# Nanobody recognition of a Bacillales thioesterase family protein

The target was a thioesterase family protein from Bacillales, possibly a single domain of a longer chain. The site combined a surface of β-strands with the adjoining loops.

Target sequence: MTKTIDEVRESFEASPFFSHIGFEIIHFEEGNVLLNLPIQEKLFNVNGTLHGGVHATMLDLIIGMAIRSTTKTRCTTMNLNINYLAPSAGGSITAKGRILQQGYRIVTAEGELYDSEGTMLAKGIGTYKLIRDK

Starting nanobody (VHH): QVQLVESGGGMVQPGGSLRLSCAASGFSDSPAFMSWVRRAPGKGPEWVSYILTDFAGGIYADSVKGRFTISRDNAKNTLYLQMNSLKPEDTALYYCARRVPGDLDAPTYWGQGTQVTVSS

Co-folded model of the target and the binder:
């Protein structure tokens, strides 16, 4: 049974990890997802800037959400290449994702992270496998 | 030539409401990062809210969540800030800002600001 867009959104929001980290879905439509994370000290590295693992987590999540909002199909990450472009220590981090090419089993997609000043903090491009019955 | 013009500021009592407008002209239709930033007396700039113009929904500073709503009218190229339940701490000069998202060298364009004063 194919899930509705609302049911797909609810499955992400029901995840304890999603709630524990503090992610907020700002907009959720097919292929058009905007995700936010308020910056908290628990997310900092030892140098007082946002931990690079947070960037990676957000990029993987926003791309997966973009793919699932479009395909209604579960996916798993095959690879994700990340360029870290600027530090941020304040405000919020906003993520958006975009499918670059969609095959039957393989999707290539990208994600971008922005701070509260509109500066791009990181960009990721990855390849994802759709989990299909056939 | 590009321009941002804020309006809608004024004096209100605590608990009151105001709606700020930022009319944009001369900009391309490309996606933009647009924001409201305020400067209270004796303080530096504080971001209030922002939106990516190609998405619905806004992001808010903790100090204004639940009281302020950012929105945009695409047809009029106008950004809004609906401010409810205003407090004396919200007294500030409010600026509208716009930039190309993700371009590290892109300039931020600013309006002149509109004054909001919350006092009895």
């Amino acid at each position: 049974m194919t899930k509705t867009i609302d049911e797909v959104r609810e499955s992400f929001e029901a995840s304890p990890f999603f709630s524990h980290i503090g992610f907020e879905i700002i907009h959720f439509e097919e292929g058009n997802v905007l995700l936010n994370l308020p910056i908290q000290e628990k997310l900092f590295n030892v140098n007082g800037t946002l931990h690079g693992g947070v960037h990676a987590t957000m990029l993987d999540l926003i791309i997966g959400m973009a793919i699932r909002s479009t395909t209604k199909t579960r996916c798993t990450t095959m690879n994700l290449n990340i360029n870290y472009l600027a530090p941020s220590a304040g405000g919020s981090i906003t993520a958006k994702g975009r499918i670059l090419q969609q095959g039957y089993r393989i999707v290539t997609a990208e994600g971008e992270l922005y701070d509260s000043e509109g500066t791009m903090l990181a960009k990721g491009i990855g390849t994802y496998k759709l989990i299909r019955d056939k | 030539q590009v321009q941002l013009v804020e309006s809608g500021g004024g004096m209100v009592q605590p608990g009151g409401s105001l709606r700020l407008s930022c009319a944009a002209s001369g900009f391309s239709d490309s996606p933009a990062f647009m924001s409201w930033v305020r400067r209270a007396p004796g303080k530096g700039p504080e971001w209030v809210s922002y939106i990516l113009t190609d998405f619905a929904g806004g992001i808010y500073a903790d100090s204004v969540k639940g009281r302020f709503t950012i929105s945009r009218d695409n047809a009029k190229n106008t950004l809004y800030l609906q401010m409810n339940s205003l407090k004396p701490e919200d007294t500030a000069l409010y600026y509208c800002a716009r930039r190309v998202p993700g371009d590290l060298d892109a300039p931020t364009y600013w309006g002149q600001g509109t004054q909001v004063t919350v006092s009895s």

Residues are numbered sequentially along each chain, not by an antibody scheme. All structures and effects on binding were computed predictions, not measurements.

In the starting model, the binder's CDR2 lay across the strands, while CDR1 and CDR3 met the target loop around G118. Salt bridges joined binder D54 to target K96 and binder K65 to target E24. Each candidate was made from the incumbent, the best design up to that point.

## CDR2 and CDR3 across the site

The first candidate carried I59→Y/P101→W. In CDR2, I59 had rested against target I26 and N36, and in CDR3, P101 against target Y114. With both mutations in place, the binder was predicted to fall far short of the incumbent. No reliable pose emerged. Crowding by the larger rings was plausible, but neither could be blamed individually.

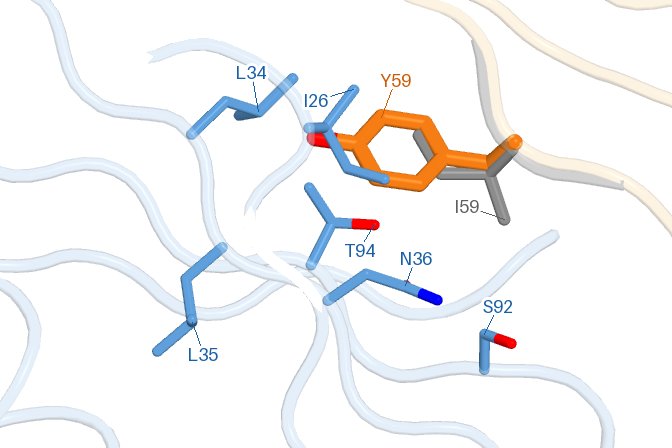
I59→Y overlaid on the earlier pose near target I26, N36 and T94, with the old side chain gray, the new one orange and target residues blue. Each close-up shows one of several predicted models, with close polar atoms joined by dashes; the discussion ignores those that don't recur across predictions.

R99→Y replaced a CDR3 arginine that lay against target G118 and hydrogen-bonded to T119 and the E117 backbone. In summary, the prediction was a severe setback. The binder could not be placed with confidence, probably because a rigid tyrosine could not reproduce arginine's reach and multiple hydrogen-bond donors.

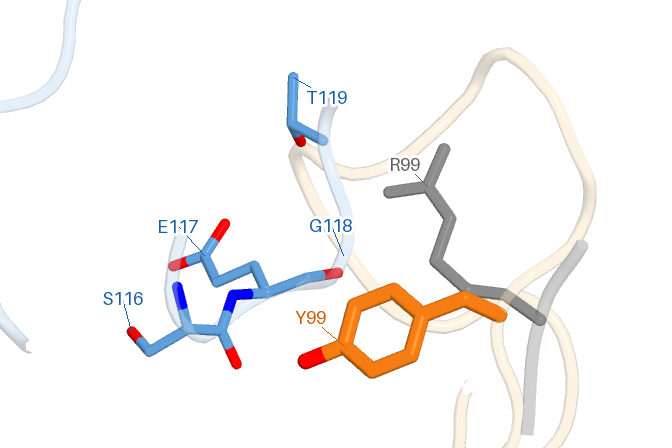
R99→Y overlaid on the earlier pose beside target E117, G118 and T119.

F55→K altered a CDR2 residue that touched target N32, L34 and K96. Once it was introduced, the computed verdict was heavy impairment. There was no dependable pose, but a positive charge would likely be unwelcome beside nonpolar L34 and like-charged K96.

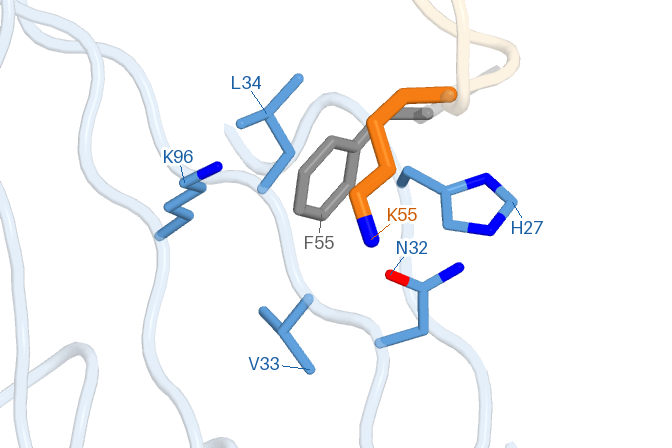
F55→K overlaid on the earlier pose near target N32, L34 and K96.

F33→M/F55→I changed the same phenylalanine along with one in CDR1 that contacted target S116, E117 and G118. The main point about this pair was that it strengthened the modelled interaction, and it became the incumbent. M33 kept the loop contacts, I55 met target H27, N32, V33 and L34, and binder L52 now reached target K96. Aliphatic side chains may have fitted better than rings, though their contributions were not separated.

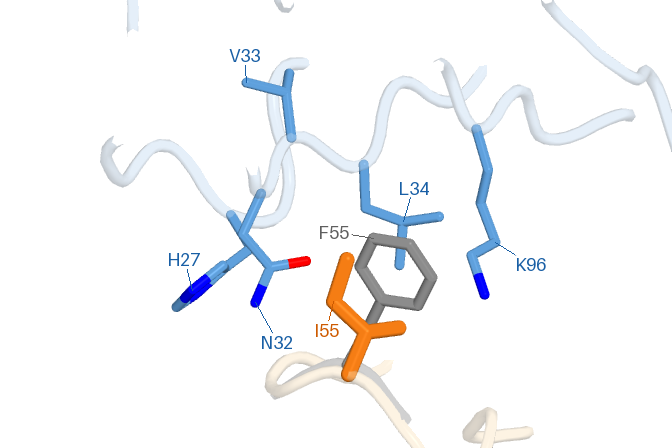
F55→I among target H27, N32, V33, L34 and K96.

P101→K removed the proline, which now touched target Y114 and G118. Predicted binding was far worse than the incumbent's. No trustworthy pose remained; repulsion from nearby target K96 was one possible cause.

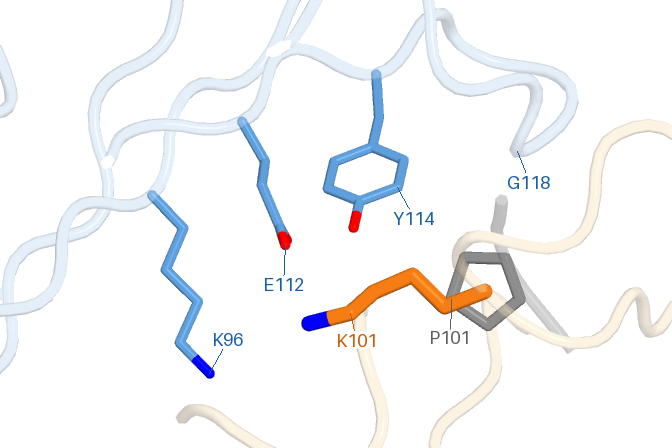
P101→K near target K96, E112 and Y114.

## The strand bearing target I26 and H27

G57→Y put a ring on a CDR2 glycine that only grazed target I26 and L34. With it in place, the binder was expected to underperform the incumbent badly. Its placement became uncertain, suggesting that the position needed glycine's small size or backbone freedom.

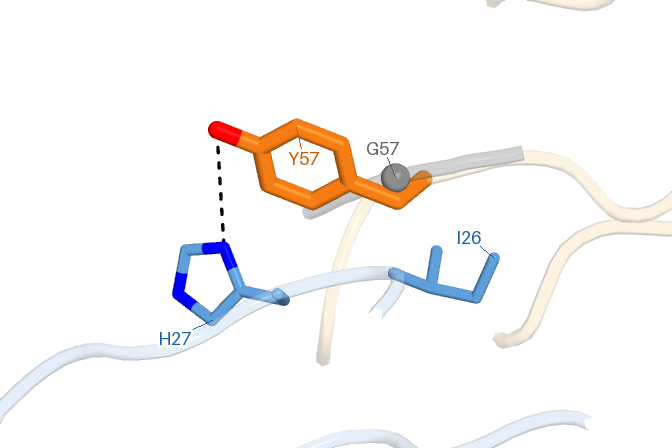
G57→Y beside target I26 and H27.

I55→F/A56→T changed neighbours that both touched target H27, with I55 also meeting N32, V33 and L34. The prediction amounted to a neutral change, and the incumbent stayed. F55 exchanged target V33 for K96, and T56 hydrogen-bonded to H27. Elsewhere, binder L52 shifted from target K96 to L34, and binder M33 and Y50 lost some packing, perhaps offsetting the new bonds.

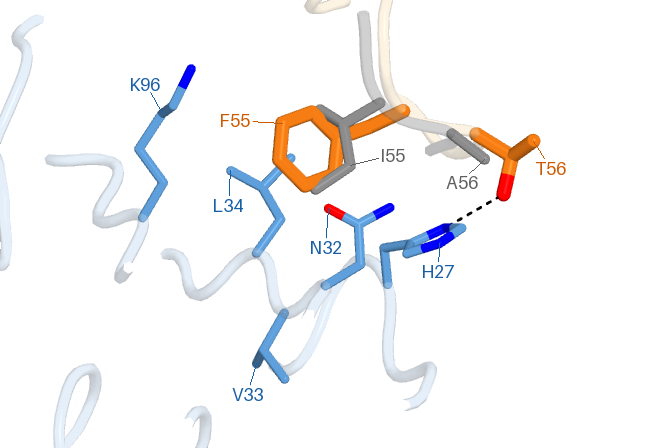
I55→F/A56→T near target H27, N32, L34 and K96.

## The patch around target K96 and Y114

P101→T again replaced the proline lying on target Y114 and G118. The computed verdict was a large improvement, and the mutation was carried forward. T101 kept the Y114 contact and hydrogen-bonded to target K96, while the backbone of binder G102 bonded to Y114. Binder M33 lost target S116 and E117, and L52 lost K96. Release from proline's ring may have let CDR3 settle, without the charge that lysine had brought.

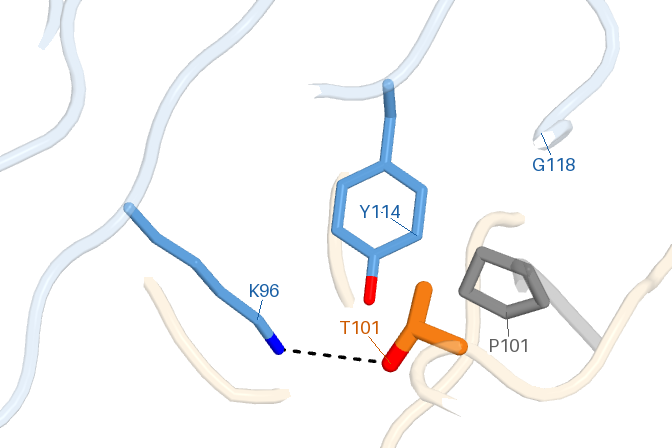
P101→T with target K96, Y114 and G118.

L52→F enlarged a CDR2 side chain that only brushed target L34, T94 and K96. What mattered was that it strengthened the predicted interaction, giving a new incumbent. F52 packed against all of those residues and Y114, so the broad ring probably filled space that leucine had left open.

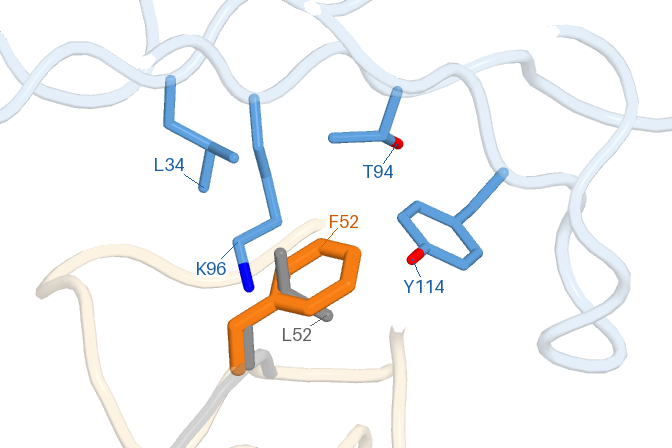
L52→F among target L34, T94, K96 and Y114.

## The strand surface and its flanking loops

I59→T shortened a side chain that now rested on target N36 and T94. Modelled binding was worse than the incumbent's. T59 made only glancing contact with target N36, S92 and T94, consistent with a loss of nonpolar packing.

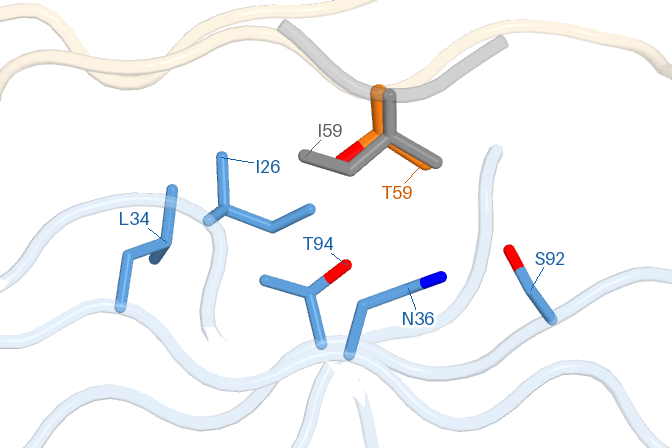
I59→T near target N36, S92 and T94.

T101→L replaced a threonine that, in this incumbent, touched target Y114 but no longer bonded to K96. With leucine in place, the binder was predicted to match the incumbent, which was retained. L101 lay against both target residues, suggesting that threonine's hydroxyl was dispensable.

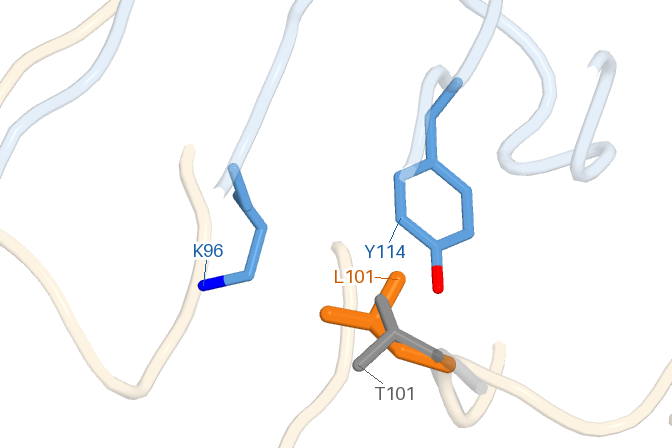
T101→L beside target K96 and Y114.

Y50→D/L104→F altered both CDR2 and CDR3. Y50 had hydrogen-bonded to target T94 and leaned on S116, while L104 had contacted target L85 and M120. The predicted result, in short, was a major setback. D50 retained only S116, and F104 only L85. Either loss, or the cost of shielding a new charge from water, could have been responsible.

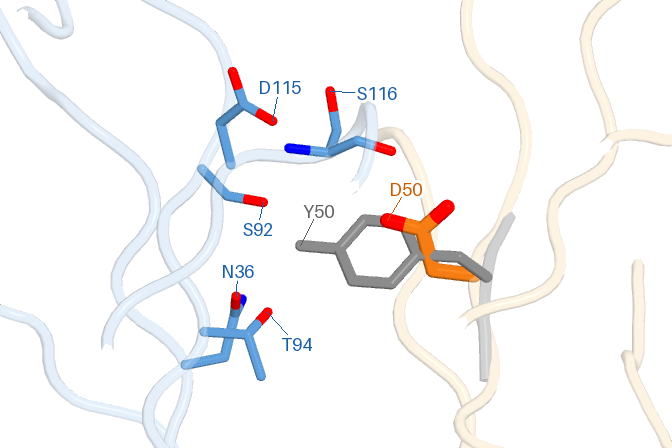
Y50→D near target T94, D115 and S116.

I59→S put a small polar residue where isoleucine covered target N36 and T94. On its introduction, the computed verdict was severe impairment. Serine merely skimmed target I26, N36 and T94. It removed more hydrocarbon than threonine had, which may explain the larger penalty.

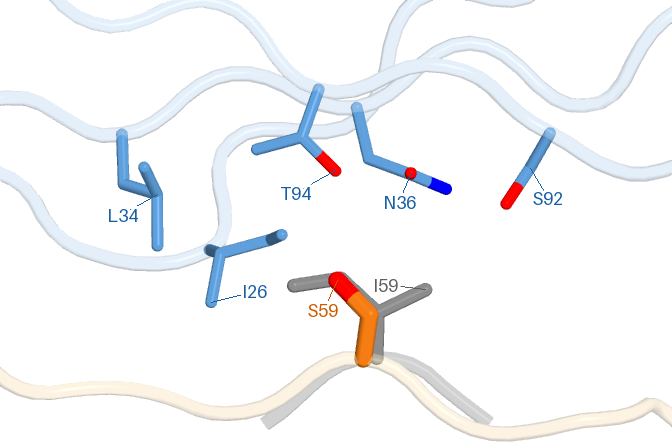
I59→S near target I26, N36 and T94.

M33→V shortened the CDR1 residue lying against target G118. Its essential effect was to weaken the predicted interaction. V33 still touched G118, and binder S35 even gained a hydrogen bond to the target S116 backbone, so the contacts offered no clear explanation.

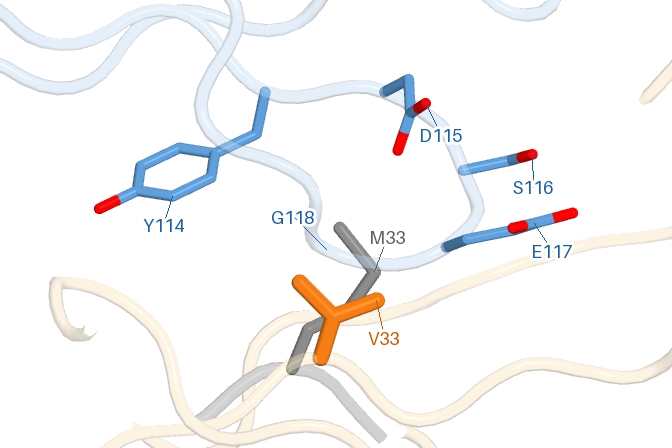
M33→V beside target S116, E117 and G118.

I59→N exchanged the isoleucine on target N36 and T94 for an amide. Expected binding was far poorer than the incumbent's. N59 touched target I26 and hydrogen-bonded to N36, S92 and T94, while binder I55 lost target H27. The new bonds probably failed to repay the cost of stripping water from these polar groups.

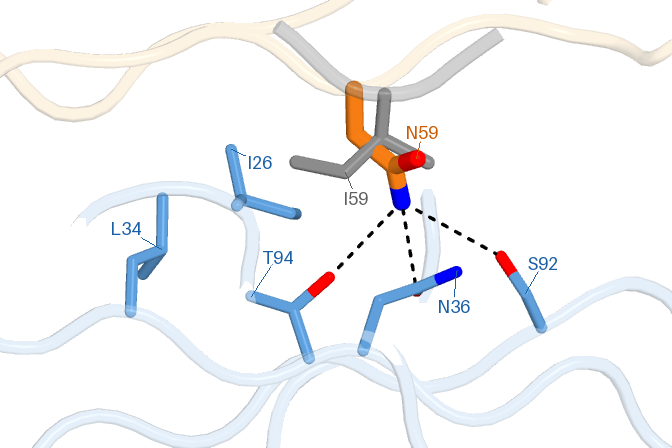
I59→N among target I26, N36, S92 and T94.

## The rim of the interface

G58→L added a side chain to a CDR2 glycine that scarcely reached target I26. With it in place, the binder was predicted to trail the incumbent. L58 made no firmer contact, and binder I55 lost target H27 and K96 while gaining V33, hinting that CDR2 had been distorted.

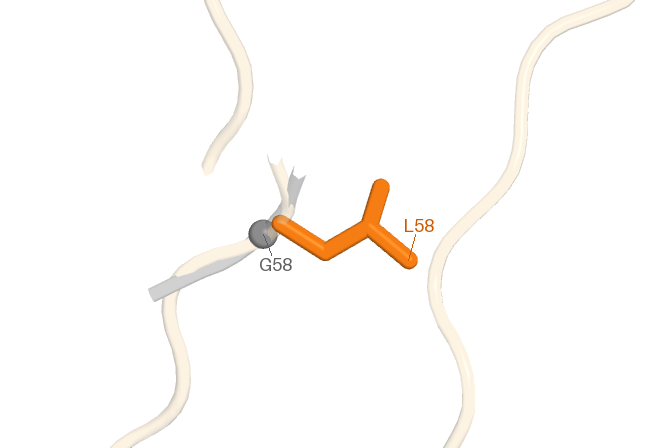
G58→L, with no target residue near enough to be drawn.

L104→M changed the CDR3 leucine that met target L85 and M120. Overall, the prediction was neutral, and leucine was kept. M104 touched only L85, which suggested that the M120 contact was not essential.

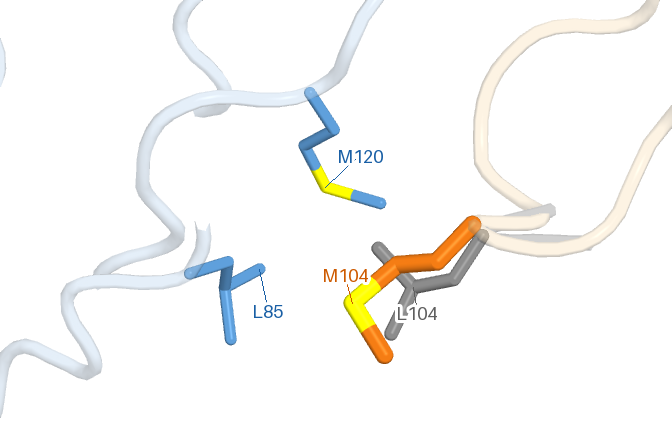
L104→M with target L85 and M120.

T108→L replaced a CDR3 residue in marginal contact with target E117. The computed verdict was no appreciable change, and the incumbent stood. L108 remained just as peripheral, and added packing by binder M33 and Y50 brought no evident benefit.

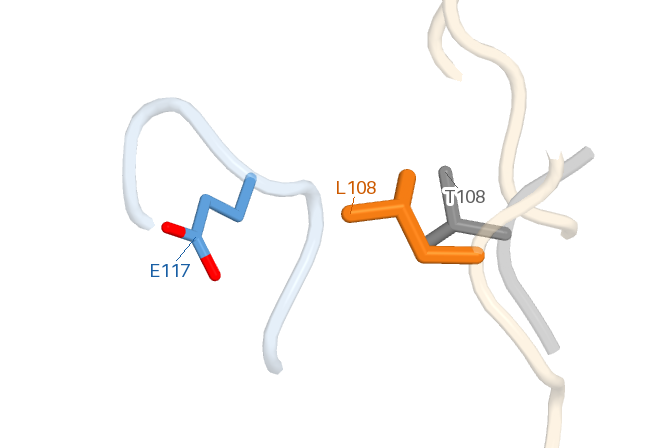
T108→L near target E117.

## The interface as a whole

The best design carried F33→M/L52→F/F55→I/P101→T. It was predicted to bind far better than the starting nanobody, through a confidently modelled interface.

Its sequence: QVQLVESGGGMVQPGGSLRLSCAASGFSDSPAMMSWVRRAPGKGPEWVSYIFTDIAGGIYADSVKGRFTISRDNAKNTLYLQMNSLKPEDTALYYCARRVTGDLDAPTYWGQGTQVTVSS

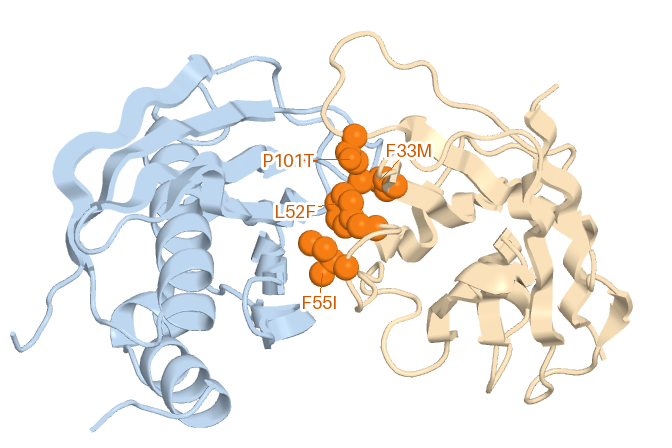
The whole final complex, with the target pale blue, the binder pale orange and side chains that differ from the start as orange spheres.

On the strands, the predictions favored nonpolar packing, even against polar target residues. Binder position 52 did best with an aromatic ring spanning target L34, T94, K96 and Y114, position 55 with a hydrophobic residue beside L34, and position 59 with isoleucine over N36 and T94. Against target Y114, position 101 suited an uncharged residue of moderate size, either threonine or leucine.

At the target's loops, the predictions favored arginine at binder position 99, methionine over valine at 33, and leucine or methionine at 104. The best design also held hydrogen bonds from binder Y50 to target T94 and from the binder G102 backbone to target Y114. Like the salt bridges of binder D54 and K65, these were not tested in isolation.

The predictions disfavored lysine at 55 or 101, both near target K96, polar residues at 59, and bulky replacements for binder G57 and G58. Additional hydrogen bonds were not, by themselves, a dependable route to better predicted binding.